Nanobody design against a WXG100 family protein

The target was a WXG100 family type VII secretion target from a Chloroflexota bacterium.

Target sequence: MPEEFSVDPESLLRASARFSLESVELDAALARLRESLSALGDVCGDDEQGHTFGAAYKPNVAKLDKAMANLVEGLGGIGDAFDVMATNYLGGDSASQVRSR

Starting nanobody (VHH), numbered sequentially along the chain: QVQLVESGGGLVQPGGSLRLSCAASGFTISSRFISWVRQAPGEGFEWVSSIFRTGVTLDGDSAKGRFTTSRDDAKNTLYLQMSNLQPEDTGVYYCATVGSSSDDGSPVSWGQGTQVTVSS

Predicted starting complex, target first:
């Protein structure tokens, strides 16, 4: 069912802020993941067991890292798009209100 | 390089006021939307407010009626004027913006944060 979005500039700004907060929160989670990856590198070392584990594990975590980074950027981009939409409607609404006096 | 530096935090008594600053370099502060977020000890991040490209601001529930976000484009600086501070406002306050390079390759540029402590 298609969503019908009411044209309310404040609602667009709230959506912008929501996506931006999610981007910020996901970026904080990404920072914790990268810290764990750094610790894992230390644990893996050059011993045989660590080398085997790292070879199986590290490529998948790297893919997850890239996916999270892309999502952070995408969420921020969506937030930015809502900012632009809200700004266009607020500018039009202000001009109409002034005109209607 | 994009850089954000928060300042103005400190120790205040309940009911007190502080003005936080977020000085930006490496980009024009009016070219991005920017948010204030905070983190209390033992908690996750809480959105405080945002300022959009046009200078329009939007406040989170905790900020309404007490905090005012503003921007000085000539100084390339974002401000958070906080009043009637209470102990639950204690935390580290950050400004953050998306779509920039950071020192660690993060998609979000964060400042280092500034500590606000409200205690009686």
């Amino acid at each position: 069912m298609p969503e019908e979005f009411s044209v309310d500039p404040e609602s667009l700004l709230r959506a912008s802020a929501r996506f931006s907060l999610e981007s910020v929160e996901l970026d904080a989670a990404l920072a914790r993941l990268r810290e764990s990856l750094s610790a894992l590198g230390d644990v893996c070392g050059d011993d045989e067991q660590g080398h085997t584990f790292g070879a199986a594990y590290k490529p998948n975590v790297a893919k997850l890292d890239k996916a999270m980074a892309n999502l952070v950027e995408g969420l921020g981009g969506i937030g930015d798009a809502f900012d632009v939409m809200a700004t266009n409607y607020l500018g039009g609404d202000s001009a109409s209100q002034v005109r209607s006096r | 390089q994009v850089q954000l530096v928060e300042s103005g935090g400190g120790l205040v008594q309940p009911g007190g006021s502080l003005r936080l600053s977020c000085a930006a370099s490496g980009f024009t502060i009016s070219s991005r939307f920017i948010s204030w977020v905070r983190q209390a000890p033992g908690e996750g991040f809480e959105w405080v407010s945002s300022i959009f490209r046009t200078g329009v601001t939007l406040d989170g529930d905790s900020a309404k009626g007490r905090f005012t976000t503003s921007r000085d484009d000539a100084k390339n600086t974002l401000y958070l004027q906080m009043s009637n501070l209470q102990p639950e406002d204690t935390g580290v306050y950050y400004c953050a913006t998306v779509g920039s390079s950071s020192d660690d390759g993060s998609p979000v540029s964060w400042g280092q944060g500034t500590q606000v402590t409200v205690s009686s």

All structures and binding changes described here were predicted by computation, and none was observed experimentally.

The first design, Thr54Ala in the nanobody's CDR2, was predicted to improve binding. Threonine had rested against target Thr87, whereas alanine only grazed Thr87 and Leu90. A gain with less contact suggested that the branched, polar side chain had cost more to accommodate than it returned. This design became the incumbent, the best so far and the base for further mutations.

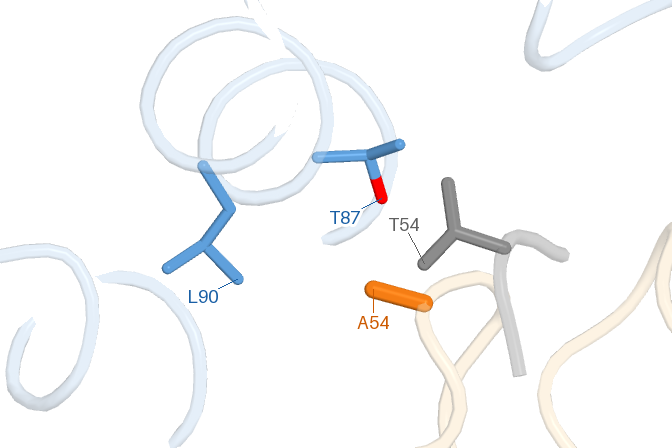
Thr54Ala beside target Thr87 and Leu90, with the old side chain in gray, the new one in orange and target residues in blue. The close-ups each come from a single predicted structure, whose polar contacts are dashed; some don't hold up in repeat predictions, and the text doesn't count them.

Phe33Glu/Ser106Lys ranked higher than the incumbent. In CDR1, Phe33 had lain against target Ala17, Ser20 and Leu21. Glutamate instead hydrogen-bonded to Ser16 and Ser20, a plausible match for these hydroxyls despite the like charge of target Asp83 nearby. In CDR3, Lys106 gave up the serine's hydrogen bond to target Asp27 and found no lasting partner. The pair could not be separated in this comparison, and both were carried forward.

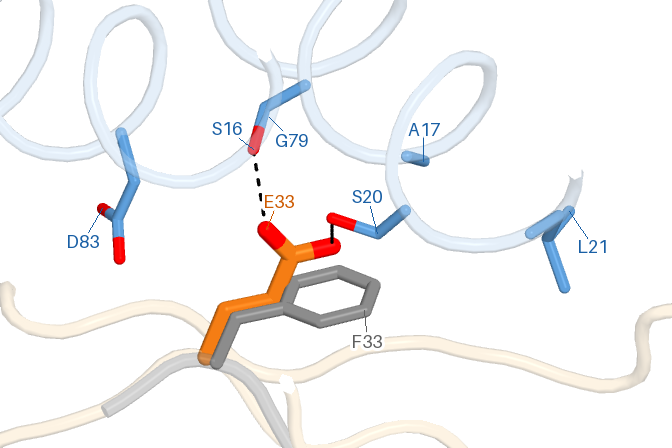
Phe33Glu with target Ser16, Ala17, Ser20, Leu21 and Asp83.

Ser50Val/Phe52Asn, both in CDR2, was strongly disfavored by the calculation. Val50 added contact with target Leu13 and Ala17. Asn52 still met Leu13 and hydrogen-bonded to Thr87, but lost the ring's contact with Asp83. Nanobody Arg53 also lost its backbone hydrogen bond with Asp83, so the new contacts may have come at the price of a well-seated loop.

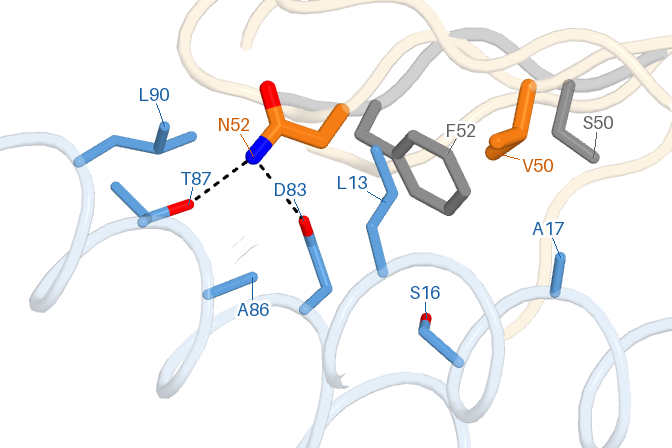
Ser50Val/Phe52Asn with target Leu13, Ala17, Asp83 and Thr87.

Glu33Val/Arg53Lys ranked far lower. The complex could not be placed reliably, leaving no new contacts to interpret. In the incumbent, Glu33 bonded to target Ser16 and Ser20, while Arg53 formed salt bridges with Asp80 and Asp83. Lysine retained the positive charge but valine could not accept hydrogen bonds through its side chain, making position 33 the likelier cause, though an unproven one.

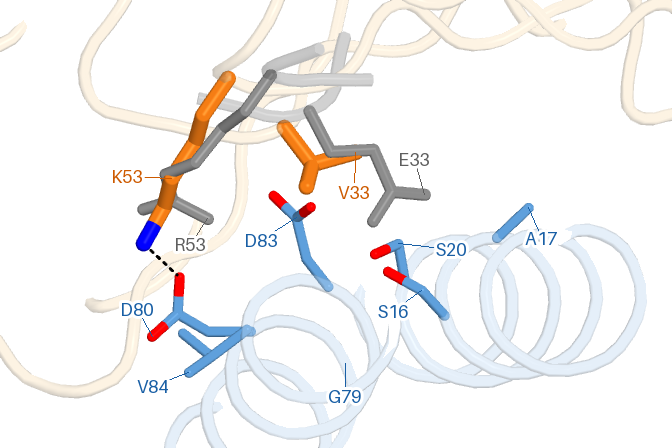
Glu33Val/Arg53Lys with target Ser16, Ser20, Asp80 and Asp83.

Phe52Trp/Val56Phe was predicted to impair binding severely. Trp52 kept target Leu13 and Asp83, added Ala17 and hydrogen-bonded to Ser16, while Phe56 left Leu13 for target Leu90 and Val98. The backbone hydrogen bond between nanobody Arg53 and Asp83 again disappeared. The extra aromatic bulk may have displaced CDR2 even as it touched more of the target.

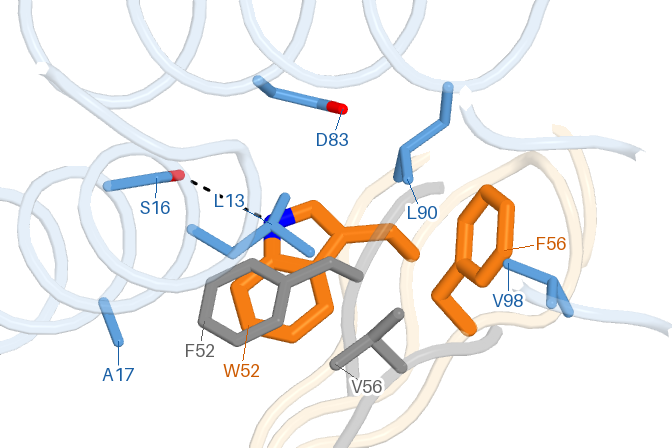
Phe52Trp/Val56Phe with target Leu13, Ser16, Ala17, Asp83, Leu90 and Val98.

Leu58Met/Val98Leu was predicted to be deleterious. In CDR2, Met58 covered target Glu10, Leu13 and Arg14 just as leucine had. In CDR3, Leu98 kept the valine's contacts with Ser20 and Gly76 and extended to Asp80. These contacts did not explain the decline, and the incumbent was retained.

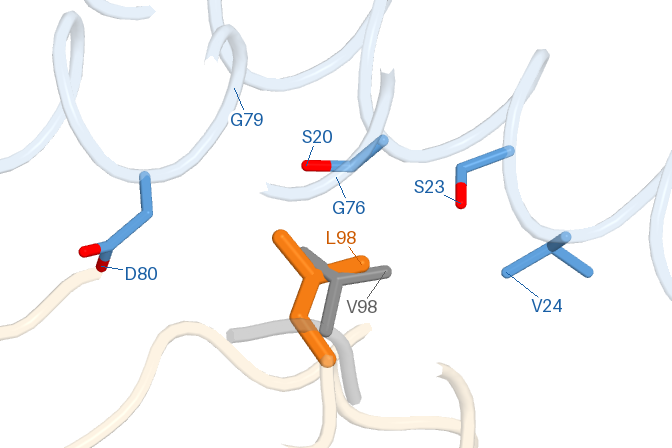
Val98Leu with target Ser20, Gly76 and Asp80.

Pro107Ala, in CDR3, was predicted to be neutral. Alanine lay against target Val72 and Glu73 as proline had, suggesting that a small nonpolar side chain was sufficient and that the ring's rigidity mattered little. With nothing gained, Pro107 stayed.

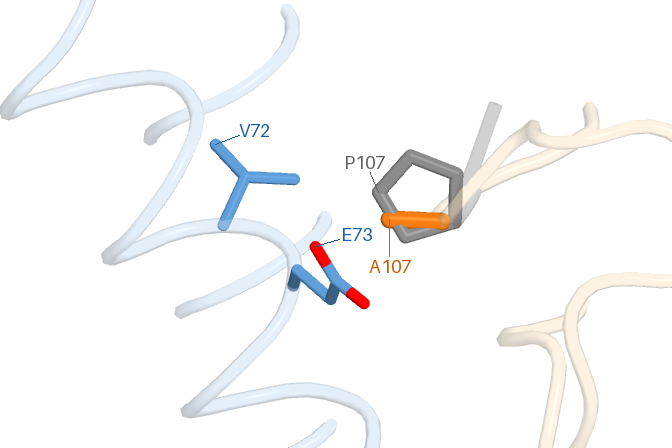
Pro107Ala with target Val72 and Glu73.

Arg53Gly/Val98Ile ranked far below the incumbent. Gly53 retained only a faint touch with target Asp83, losing the salt bridges to Asp80 and Asp83 and the backbone hydrogen bond. Ile98 added target Ser23 to the contacts valine had made. Removing the positive charge opposite an acidic patch was the more plausible cause, although the mutations were not tested separately.

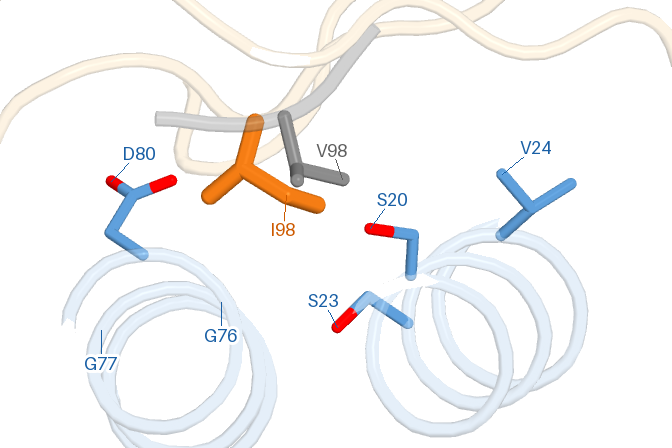
Val98Ile with target Ser20, Ser23 and Gly76.

Val98Ala/Ser101Pro left the ranking about where it was and was not adopted. Ala98 only skimmed target Ser20, Ser23, Val24 and Gly76, where valine had sat firmly against Ser20 and Gly76. Pro101 brushed Glu73, while serine had made no consistent contact. Unless these CDR3 changes offset each other, close packing at position 98 contributed little.

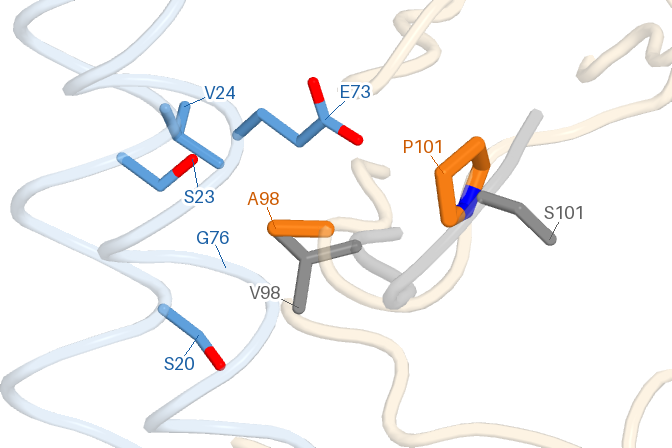
Val98Ala/Ser101Pro with target Ser20, Ser23, Val24, Glu73 and Gly76.

Glu33Asp/Val98Leu was predicted to be highly deleterious. No trustworthy binding arrangement emerged, so neither new side chain could be assigned contacts. Leu98 had allowed a defined complex when paired with Met58, which directed suspicion toward Asp33. Being shorter than glutamate, it may have failed to bridge target Ser16 and Ser20 while still bringing negative charge near Asp83.

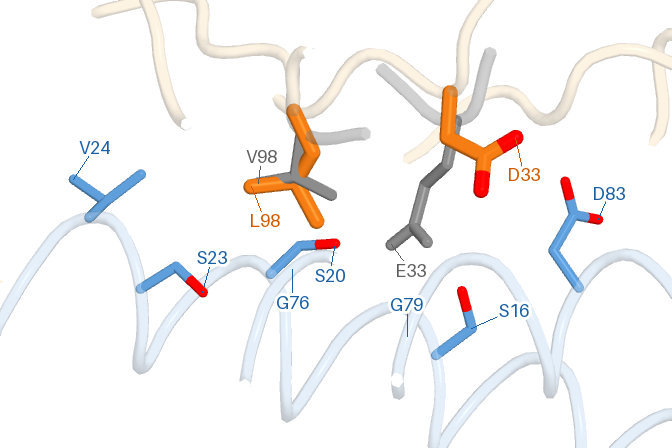
Glu33Asp/Val98Leu with target Ser16, Ser20, Gly76 and Asp83.

Ala54Glu/Val108Lys was heavily disfavored. Glu54 hydrogen-bonded to target Thr87 but placed another carboxylate near Asp83, and nanobody Arg53 lost its backbone hydrogen bond there. In CDR3, Val108 had covered target Ser23, Val24 and Asp27; lysine kept Asp27, without a salt bridge, and traded the others for Val72. Charge repulsion, the loss of nonpolar packing on Val24, or both could have been responsible.

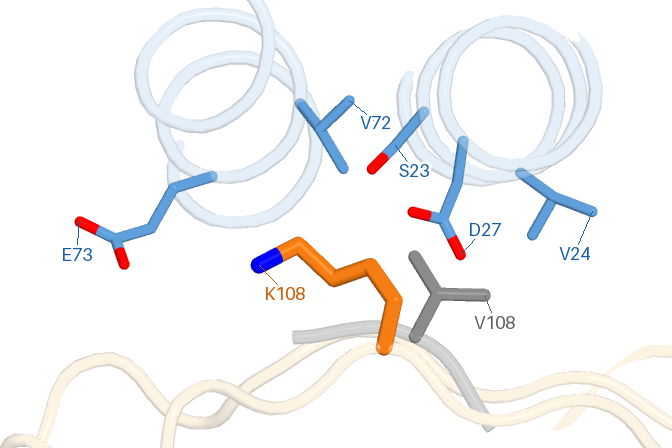
Val108Lys with target Ser23, Val24, Asp27 and Val72.

Ser31Gly/Arg53Pro was predicted to weaken binding greatly. Position 31, in CDR1, had no persistent contact with either residue. Pro53 hardly reached target Asp83 and formed none of arginine's salt bridges or its backbone hydrogen bond. As with glycine, an uncharged residue here left Asp80 and Asp83 without their partner, and proline may also have distorted the loop.

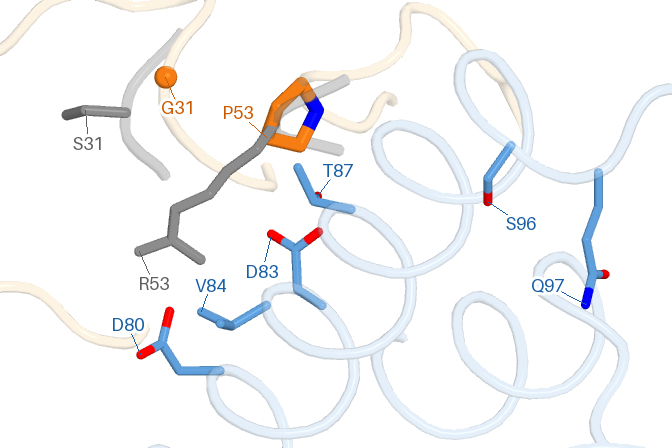
Ser31Gly/Arg53Pro with target Asp80, Asp83 and Val84.

Gly55Thr/Leu58Phe, both in CDR2, ranked much lower. Position 55 stayed clear of the target, and Phe58 met the same Glu10, Leu13 and Arg14 as leucine, so the contacts offered no explanation. The loop may have needed a backbone conformation accessible to glycine, or the ring may have fitted less well.

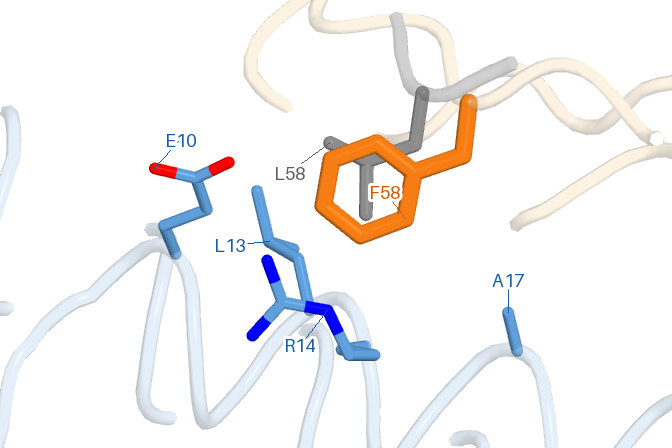
Leu58Phe with target Glu10, Leu13 and Arg14.

Ala54Asn/Gly99Tyr was predicted to impair binding. Asn54, like alanine, made only glancing contact with target Thr87 and Leu90. In CDR3, Tyr99 pressed against target Asp80, which glycine had merely approached along with Gly76. A bulky ring beside that salt-bridging aspartate could have been costly, as could a larger polar residue at position 54 that gained no hydrogen bond.

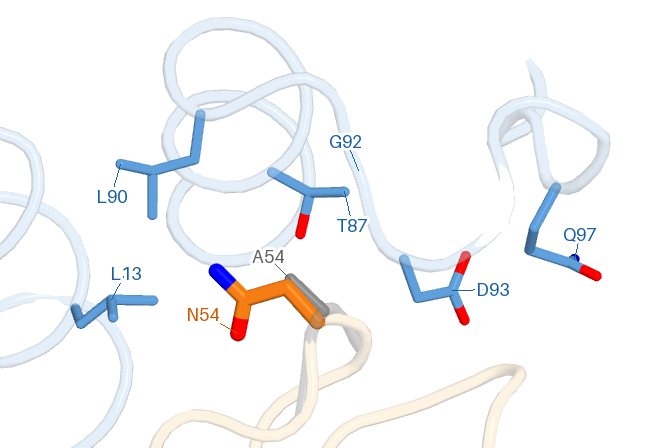
Ala54Asn with target Thr87 and Leu90.

Gly99Ser/Ser101Pro was neither favored nor disfavored. Ser99 lost glycine's marginal contacts with target Gly76 and Asp80, and position 101 remained unengaged. Elsewhere, nanobody Glu33 gained a backbone hydrogen bond with target Asp83. This part of CDR3 appeared to tolerate modest changes, but the incumbent stood.

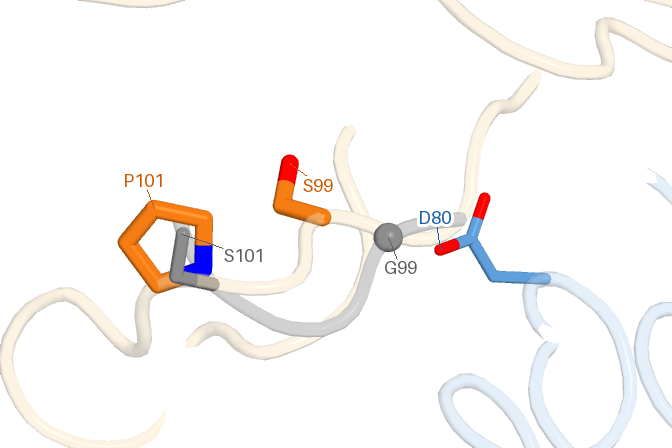
Gly99Ser/Ser101Pro with target Asp80.

Phe52Gly/Val56His was predicted to impair binding sharply. Gly52 scarcely met target Leu13 and Asp83, both previously covered by the ring, and His56 moved off Leu13 to Leu90. Nanobody Glu33 made new contacts with Asp83, but these did not rescue the design. Uncovering the hydrophobic Leu13 from both positions was a likely cost.

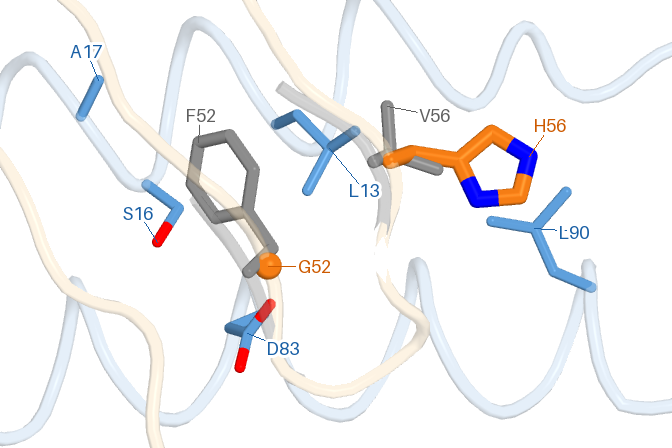
Phe52Gly/Val56His with target Leu13, Asp83 and Leu90.

Ser31Glu was predicted to leave binding essentially unchanged. Neither serine nor glutamate engaged the target consistently, so the added charge presumably faced solvent. Ser31 was kept.

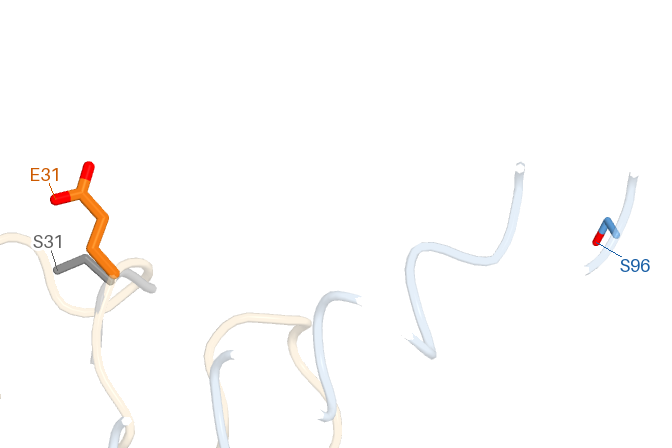
Ser31Glu with target Ser96.

Glu33Phe, a return to the starting residue, ranked lower. The ring regained target Ala17 and Leu21 and still met Ser20, but the hydrogen bonds to Ser16 and Ser20 were gone. Nanobody Phe52 recovered contact with Ser16 and Ala17, while Leu58 lost target Leu13 and Arg14. Because Lys106 was retained, this design isolated position 33 and showed that the calculation preferred glutamate, probably for its bonds to the serines. The incumbent was kept.

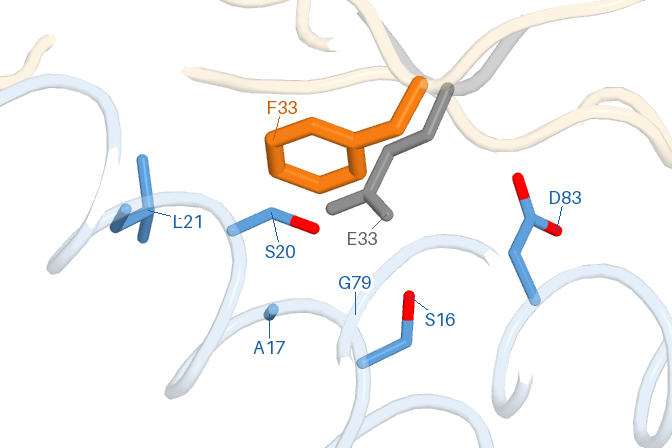
Glu33Phe with target Ser16, Ala17, Ser20 and Leu21.

Arg53Lys/Val108Leu was predicted to be beneficial. Lys53 lost the salt bridge to target Asp83 but kept the one to Asp80 and the backbone hydrogen bond with Asp83, and added contact with Val84. Leu108 retained target Ser23, Val24 and Asp27 and also reached Val72, which nanobody Pro107 released. Framework Val37 and Phe45 gained target Leu21 and Val24, respectively, while Trp47 left Leu21. Fuller nonpolar packing may have helped, but neither mutation could be credited alone. That lysine was accommodated here further implicated valine in the result for Glu33Val/Arg53Lys. This design became the incumbent.

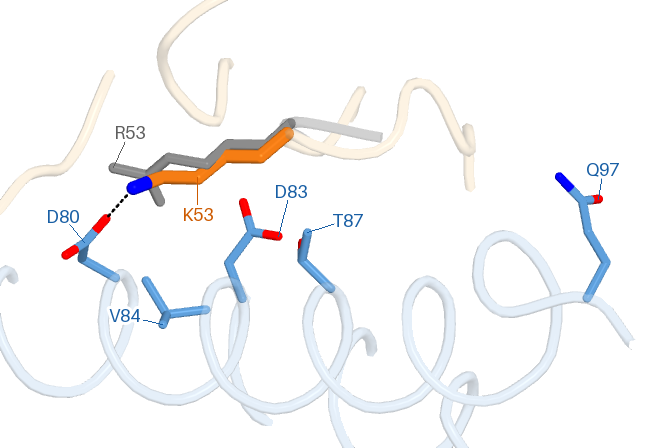
Arg53Lys with target Asp80, Asp83 and Val84.

The best design overall therefore carried Phe33Glu/Arg53Lys/Thr54Ala/Ser106Lys/Val108Leu. It ranked far higher than the starting nanobody, and its interface was predicted with confidence.

Final sequence: QVQLVESGGGLVQPGGSLRLSCAASGFTISSREISWVRQAPGEGFEWVSSIFKAGVTLDGDSAKGRFTTSRDDAKNTLYLQMSNLQPEDTGVYYCATVGSSSDDGKPLSWGQGTQVTVSS

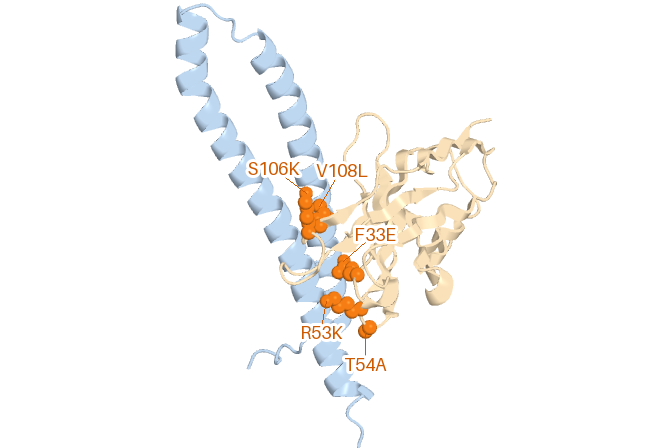
The final complex, with the target in pale blue, the nanobody in pale orange and side chains that differ from the start as orange spheres.

On this helical face of the target, the predictions favored a positive side chain at nanobody position 53, lysine or arginine, opposite target Asp80 and Asp83. Every modelled complex that lost the backbone hydrogen bond between that residue and Asp83 ranked far lower. At position 33 they favored glutamate, long enough to bond with target Ser16 and Ser20. Around target Leu13, the preferred CDR2 arrangement was Phe52, Val56 and Leu58, with a small alanine at 54 and glycine retained at 55, although most alternatives were tested only in pairs.

The predictions also favored nonpolar cover for target Leu21, Val24, Ala28 and Val72, supplied by an aliphatic residue at nanobody position 108 and by framework Val37, Phe45 and Trp110. Trp110 additionally hydrogen-bonded to target Asp27 and Trp47 covered Ala17, but these framework residues were never varied. Nanobody positions 31, 101 and 107 appeared permissive, and valine or alanine served at 98.

The disfavored designs suggested avoiding loss of the charge at nanobody position 53, short side chains at 33, replacement of Phe52, and extra bulk in CDR2 or at 98 and 99. The same caution applied to an acid at 54 near target Asp83 and to lysine at 108. Additional contacts alone did not reliably improve predicted binding.